Client: Which surface of the target does this binder cover? The target is large ribosomal subunit protein uL10 from Erysipelotrichia.

Target: MAKEVLVAKQAIVDEVAEKLNNSASVVVAEYRGLTVAEVTELRTALRAEDVEMKVYKNKLVKRATEAAGMSELDEFLSGPNALVFGHSDAVAPARVLAKFAKDHEALVLKAGIVEGKMCDEAEIKALSKLPSRDGMYSMLLACLKDPTAKVARVVKALADKKSEGEAAPVETAEAASEEAAA

Starting binder: SLEEFLNEFKKDDPKIQVLILRIMFMQMYRLLRKMPNYKEKKEKFLNFRKKIFDKVDPKEFEELLEEVKKLD

The predicted pose of the binder on its target:
């Protein structure tokens, strides 16, 4: 009995650690207050984007985050939480959750790790605005064919922002110069 | 559209802008790995993105290389 309980808990820890290591992103969300129908609707929307939502005991999740090197999440693992895994599209959890949260106040995004970067609630919501997978593929193809045009737009947007808020415009001019050389 | 994305991107905090670039880079890399002649294209893609991040946040590019290694 006791040995089988310990084995079962370790199996759950191993499962969570594997998902943490093999997913492009994970988001911690508080879901208390959603009805069963609302949770079912959310799970359906998530599954359509290859996103998985699972509820685990916080203590088991904390063991898994330690094993996966993601202990930064542990401070958000109090109270009733779900883990939302983006297996292939790192942005899909943020996109689906943010859209659902607009209509359902009970769903609260707490934090996440997206492509290895720790993100707070505001950062996750900002990521929800990124292009779809098809849009990203189109941008990749354009960059491979004519990298100067796409890079120029991104670099210019960053240069405009840095010039407004920085005293060191030389880096901005260098980026524009590299654009012309490319 | 790209123009709509850039207009919204310009309004974001610099920290959020760097995060967006990181995520876009990684998503494009995941797609690149599925393309024919991926290894030939990989060097060109990484070198091009390095030039961007060297101007914005060189530390971020080093972190991205570690994430790339995890995928390879």
């Amino acid at each position: 009995m006791a040995k089988e309980v310990l084995v079962a808990k370790q199996a759950i820890v191993d499962e969570v650690a594997e998902k943490l290591n093999n997913s492009a992103s994970v988001v911690v969300a508080e879901y208390r207050g959603l009805t069963v129908a609302e949770v079912t609707e959310l799970r359906t929307a998530l599954r359509a984007e290859d996103v998985e939502m699972k509820v685990y005991k916080n203590k088991l999740v904390k063991r898994a985050t330690e094993a996966a090197g993601m202990s930064e999440l542990d401070e958000f693992l109090s109270g009733p939480n779900a883990l939302v895994f983006g297996h292939s599209d790192a942005v899909a959890p943020a996109r689906v959750l943010a859209k659902f949260a607009k209509d359902h106040e009970a769903l609260v995004l707490k934090a996440g790790i997206v492509e290895g970067k720790m993100c707070d609630e505001a950062e996750i919501k900002a990521l929800s605005k990124l292009p779809s997978r098809d849009g990203m593929y189109s941008m990749l193809l354009a960059c491979l064919k004519d990298p100067t045009a796409k890079v120029a737009r991104v670099v210019k947007a960053l240069a405009d922002k840095k010039s407004e808020g920085e005293a060191a415009p030389v880096e901005t001019a260098e980026a524009a110069s590299e654009e012309a050389a490319a | 559209s790209l123009e709509e994305f850039l207009n919204e991107f310009k309004k974001d905090d610099p920290k959020i802008q760097v995060l967006i670039l990181r995520i876009m880079f990684m998503q494009m890399y995941r797609l690149l790995r599925k393309m024919p002649n991926y290894k030939e294209k990989k060097e060109k893609f990484l070198n091009f993105r390095k030039k961007i991040f060297d101007k914005v946040d060189p530390k971020e590019f080093e972190e991205l290389l570690e994430e790339v290694k995890k995928l390879d």

Consultant: A mostly helical, nonpolar stretch from target L127 to L158, plus a neighbouring strand and loop carrying V114, E115 and K117. The binder's second helix lies across it, flanked by its first and third. All the complexes are computer models, so every outcome is a prediction rather than a measurement.

Client: Can you tell me whether L19K+R22M+I23F improves or worsens binding?

Consultant: It is predicted to worsen it. In the second helix, L19 rests against target K117, C119, E123 and L127. Lysine gains a salt bridge to E123 and a backbone hydrogen bond to target M118, but gives up most of that packing. M22 loses arginine's hydrogen bond to the target's E115 backbone, while F23 keeps isoleucine's partners. The new polar contacts may not repay those losses.

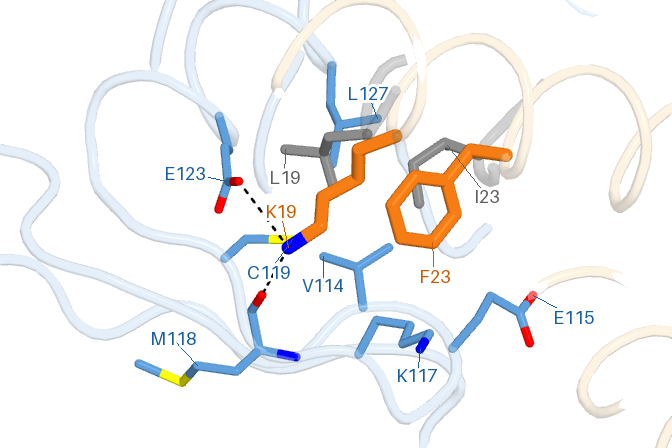
I23F and L19K near target V114, E115, E123 and L127, with old side chains gray, new ones orange and target residues blue. Each close-up shows one of several predicted models, with close polar atoms joined by dashes; the text goes by what most predictions agree on, which may be fewer bonds.

Client: Does K10L+L19N hurt binding?

Consultant: Yes, the model says it does. Position 10, in the first helix, moves from target A157 to V154. The small, polar N19 hydrogen-bonds to target E123 but leaves leucine's other partners, and the binder shifts. Lost nonpolar contact is again a plausible cause.

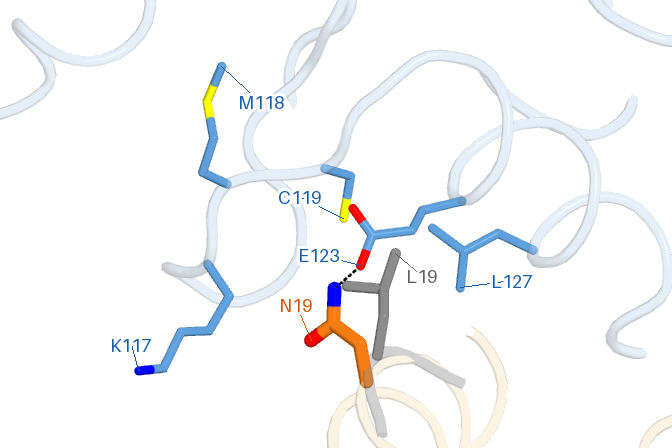
L19N beside target K117, C119, E123 and L127.

Client: Suppose M28F+E60P were present. Would the binder be poorer?

Consultant: Yes, a poorer one is predicted. F28 meets the same target residues as methionine, M136, M139 and L140, but binder I20 and I23 lose target L130. P60 drops a salt bridge to target K117, and proline may also strain the fourth helix.

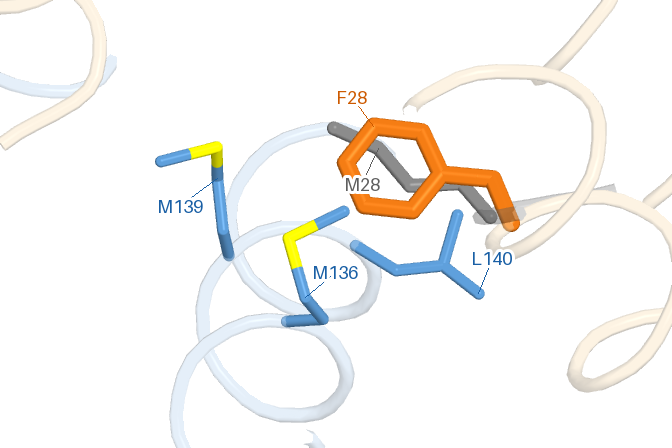
M28F against target M136, M139 and L140, with the old binder laid onto the new pose.

Client: Does L19M+E60F improve or worsen binding?

Consultant: It worsens the computed binding. M19 keeps target E123 and L127 but loses K117 and C119. F60 finds no lasting partner in place of the salt bridge, and the binder moves. Both swaps give up target K117, so either could be responsible.

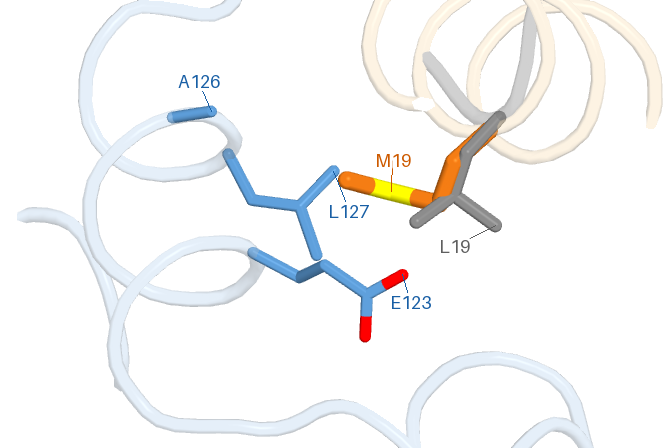
L19M near target E123, A126 and L127, with the old binder superposed on the new pose.

Client: Is L31K+V56S+E60R harmful?

Consultant: Yes, binding is expected to suffer. All three positions disengage: 31 from target R133, M136 and Y137, 56 from target L158, and 60 from target K117. The pose changes too. Positive charges probably suit neither the site by R133 nor the one by K117.

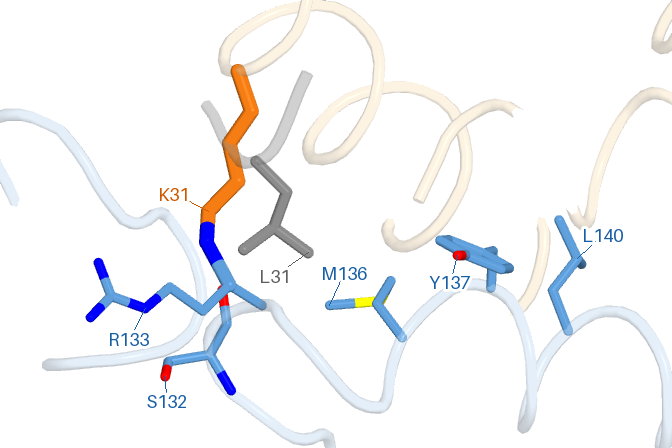
L31K near target R133, M136 and Y137.

Client: Suppose K51E+V56Q were present. Would that weaken binding?

Consultant: No, it is predicted to be about as good as before. In the third helix, K51 has no steady partner and glutamate only grazes target K156. Q56 brushes target L158 and A159, where valine packed on L158. These positions seem peripheral.

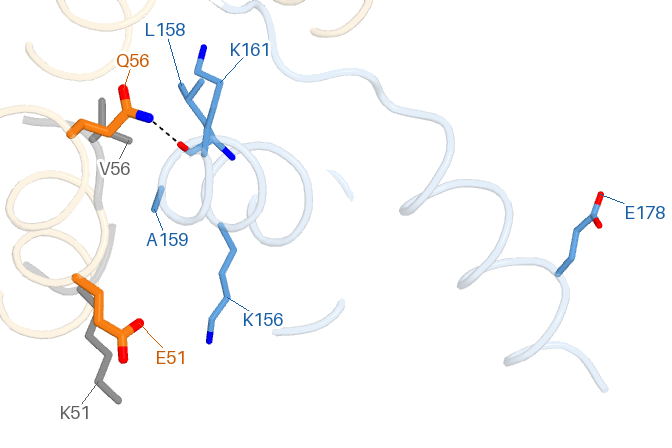
V56Q and K51E near target K156, L158 and A159.

Client: Can you tell me whether F48A+K51E helps or hinders?

Consultant: Neither; the prediction looks neutral. Alanine removes the ring that lay against target P147 and V151, and E51 holds nothing. The binder shifts and its K15 pairs with target E123, which may compensate. A ring at 48 appears dispensable here.

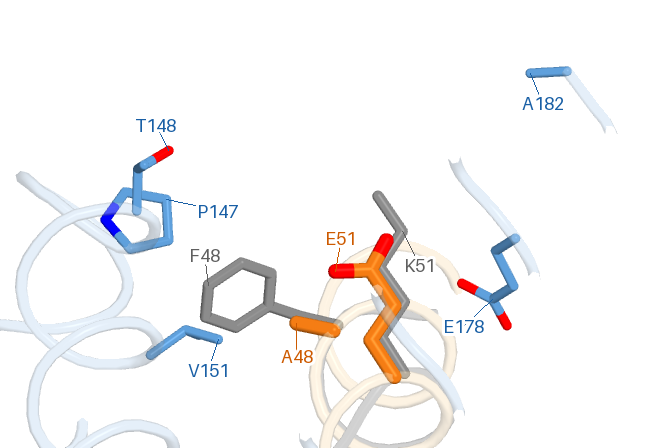
F48A and K51E near target P147, T148 and V151.

Client: Does D12Q+P14T+R30N hurt binding?

Consultant: Yes, predicted binding is far worse, with no reliable placement on the target. Beforehand, D12 in the first loop grazes target K129 and K161, P14 touches K161, and R30 forms a salt bridge with target E115. Changing the loop and the proline that follows might disturb the second helix, but there are no trustworthy new contacts to judge by.

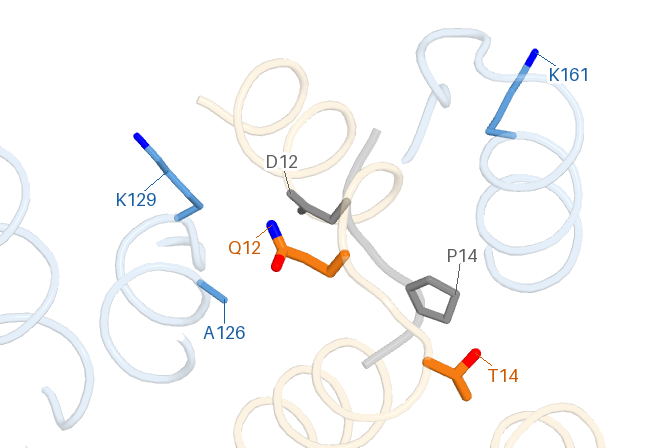
D12Q and P14T near target A126, K129 and K161.

Client: With R22A+E67K, would the binder be poorer?

Consultant: Yes, according to the model. Alanine cannot make R22's hydrogen bond to the target's E115 backbone or reach target K117. In the fourth helix, K67 also leaves E115, despite their opposite charges. The binder shifts, perhaps because this edge is less well held.

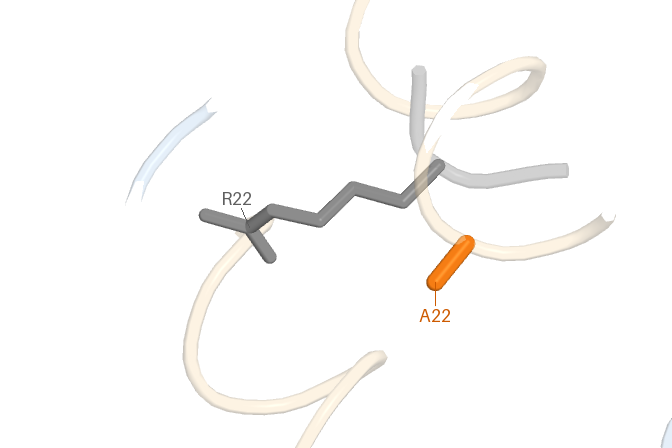
R22A with the old binder laid onto the new pose and no target residue close enough to draw.

Client: Does L19I+F48Y improve or worsen binding?

Consultant: It improves predicted binding, so this becomes the working design. I19 retains target K117, E123 and L127, losing only C119. Y48 moves from target P147 and V151 to C143, and binder K15 gains a salt bridge to E123. Unlike lysine, asparagine and methionine, isoleucine preserves the packing on K117, which may matter, although the two swaps cannot be separated.

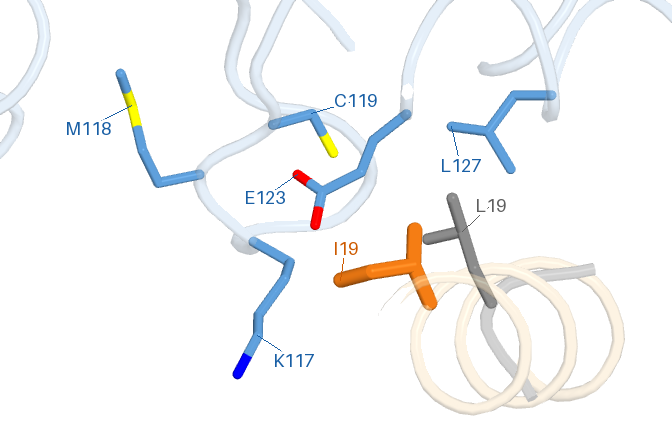
L19I among target K117, C119, E123 and L127.

Client: Does F5L+Y48K hurt the working design?

Consultant: Yes, severely in the prediction, which finds no dependable pose. The swaps remove two rings, F5 from target L130 and P131 and Y48 from target C143. Since alanine was tolerated at 48, suspicion falls on shrinking F5 or on putting a charge beside a nonpolar surface.

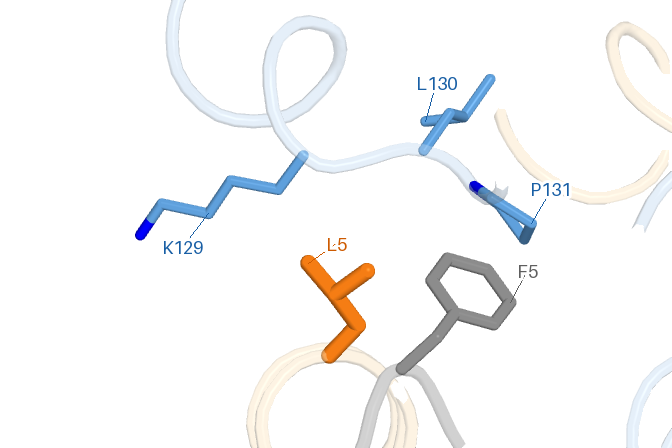
F5L near target K129, L130 and P131, with the variant laid onto the earlier design's pose.

Client: Suppose I23F+M28L were present. Would binding be poorer?

Consultant: Yes, it is modelled as much poorer. F23 keeps target V114 and L127 but trades E115 and L130 for K117 and C119, while L28 loses target M139. The binder shifts and its I20 also leaves L130. A bulky ring and a shorter, branched chain probably fit the centre of the interface less well.

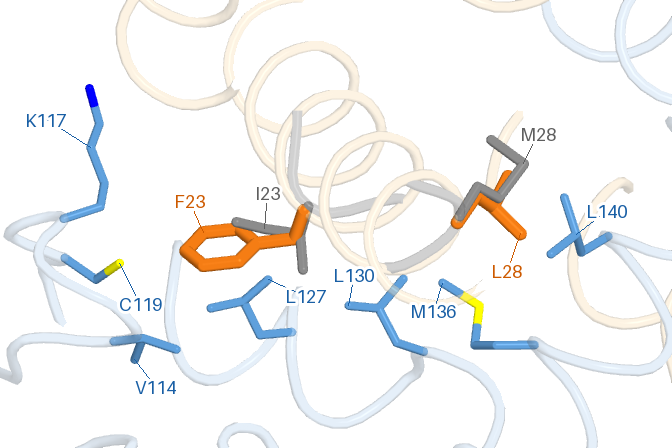
I23F and M28L near target V114, L127, M136 and L140, with the old binder laid onto the new pose.

Client: Can you tell me whether I20V+K34E strengthens or weakens binding?

Consultant: It is predicted to strengthen it, and both swaps join the working design. The smaller V20 nestles against target A126, L127 and L130, where isoleucine met only L130. At the end of that helix, K34 sits near the equally positive target R133; glutamate turns that into a salt bridge. Both may contribute, even though binder R22 loses its hydrogen bond.

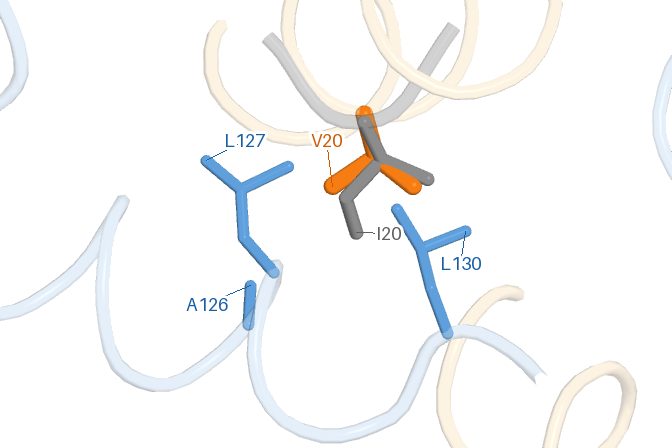
I20V against target A126, L127 and L130, with the old binder superposed on the new pose.

Client: Is I16E+Y48F harmful?

Consultant: Yes, the computed loss is large. E16 exchanges packing on target A122 for salt bridges with target K125 and K129. The binder moves, and its E8 loses its own bridge to K129. F48 keeps target P147, where tyrosine now sits, and adds C143. The charge at 16 is the likelier cause, perhaps by drawing the helix out of place.

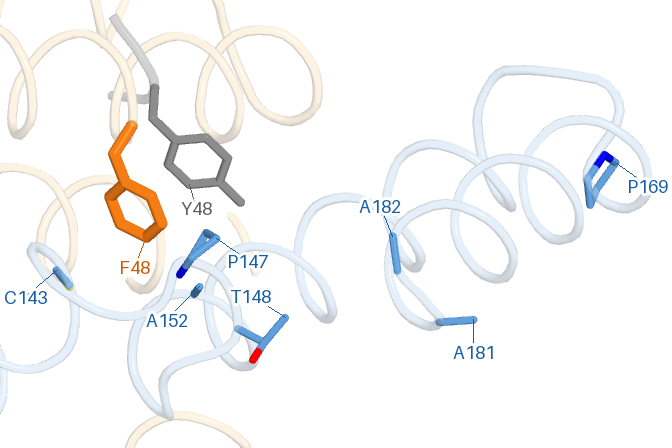
Y48F near target C143, P147 and T148.

Client: With F9L+K41D, would the binder be poorer?

Consultant: Yes, poorer binding is expected. In the first helix, L9 no longer reaches target V154 and L158 as the ring does, and the pose shifts. In the third, D41 still touches target L144, though short, charged aspartate offers a leucine less nonpolar surface than lysine does.

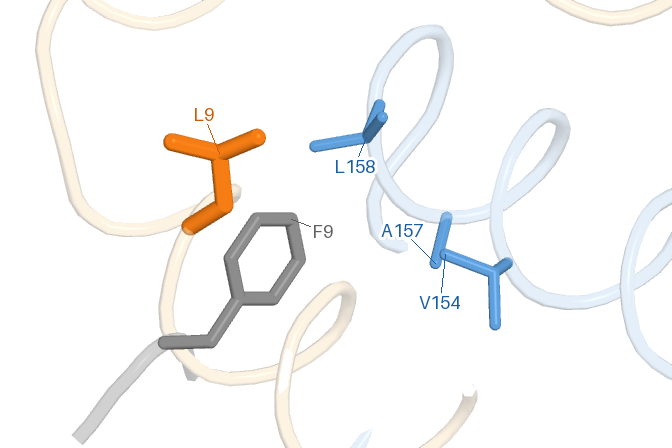
F9L near target V154, A157 and L158.

Client: Does K41D+K44D+D54E improve or worsen binding?

Consultant: It greatly worsens predicted binding. D41 stays by target L144, but binder L32 and M35 lose that residue. Positions 44 and 54 have no steady target contact before or after, so the contacts hardly explain a drop this large. Two aspartates a turn apart might destabilize the third helix.

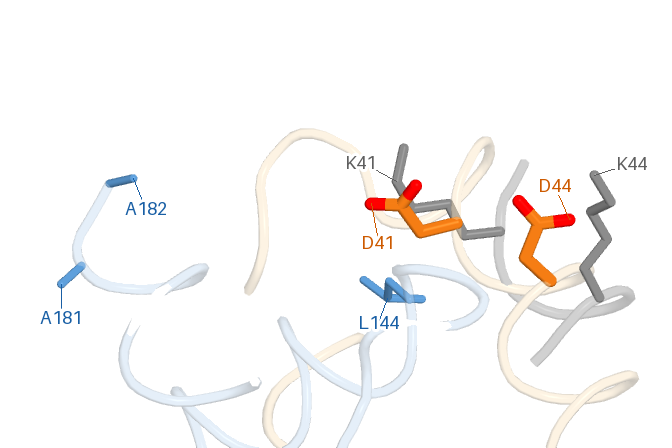
K41D and K44D near target L144, A181 and A182.

Client: Does F9L+R30E+R49M hurt binding?

Consultant: No, it is predicted to help, and all three swaps are kept. L9 again leaves target V154 and L158, E30 loses the salt bridge to target E115, and M49 only skims target C143, where arginine packed. Those losses don't explain a gain. The binder does resettle, bringing its L2 to target A142, F5 to K129 and K15 to E123. F9L is evidently tolerable in this company, which casts more suspicion on K41D earlier.

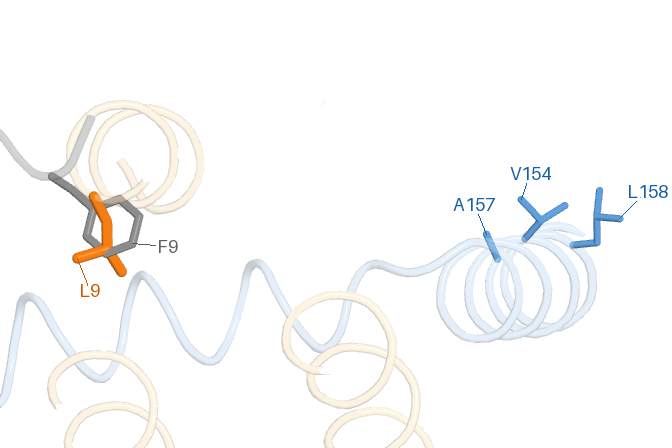
F9L beside target V154, A157 and L158.

Client: Which design is best overall?

Consultant: This one, carrying F9L+L19I+I20V+R30E+K34E+F48Y+R49M. Its predicted binding is far better than the start's, and its interface is modelled with confidence.

Final binder: SLEEFLNELKKDDPKIQVIVLRIMFMQMYELLREMPNYKEKKEKFLNYMKKIFDKVDPKEFEELLEEVKKLD

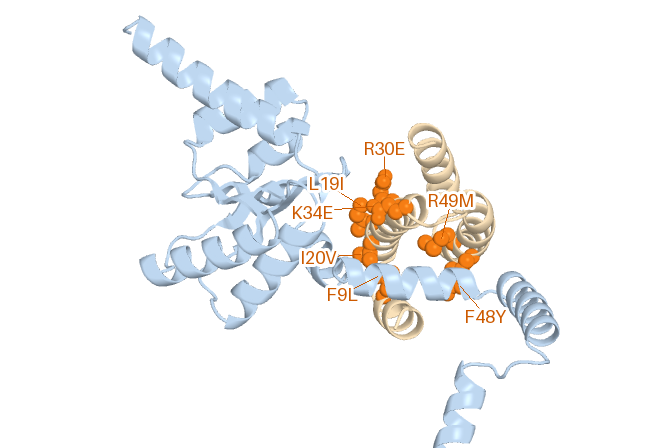
The whole final complex, with the target pale blue, the binder pale orange and side chains that differ from the start as orange spheres.

Client: What does this target want from a binder?

Consultant: The predictions favor a second helix with a closely fitted nonpolar face. Branched I16, I19, V20 and I23 cover the target patch around V114, A122, L127 and L130. Flexible M24 and M28, with L31, cover the patch around target M136, Y137 and L140. Binder L2 and F5 flank that core at target M139, while M35, K41, F45 and Y48 extend it over L140, C143 and L144. The polar partners are binder Q27 for target D89, K15 for E123 and an acid at 34 for R133.

Designs are predicted to fare worse with polar residues at 16, 19 or 31, phenylalanine at 23, replacements for M28, aspartate at 41, or both rings at 5 and 48 removed, whereas 51 and 56 look more forgiving. Every swap comes with others, so these preferences are inferences. The models also suggest avoiding a new salt bridge that costs good nonpolar packing.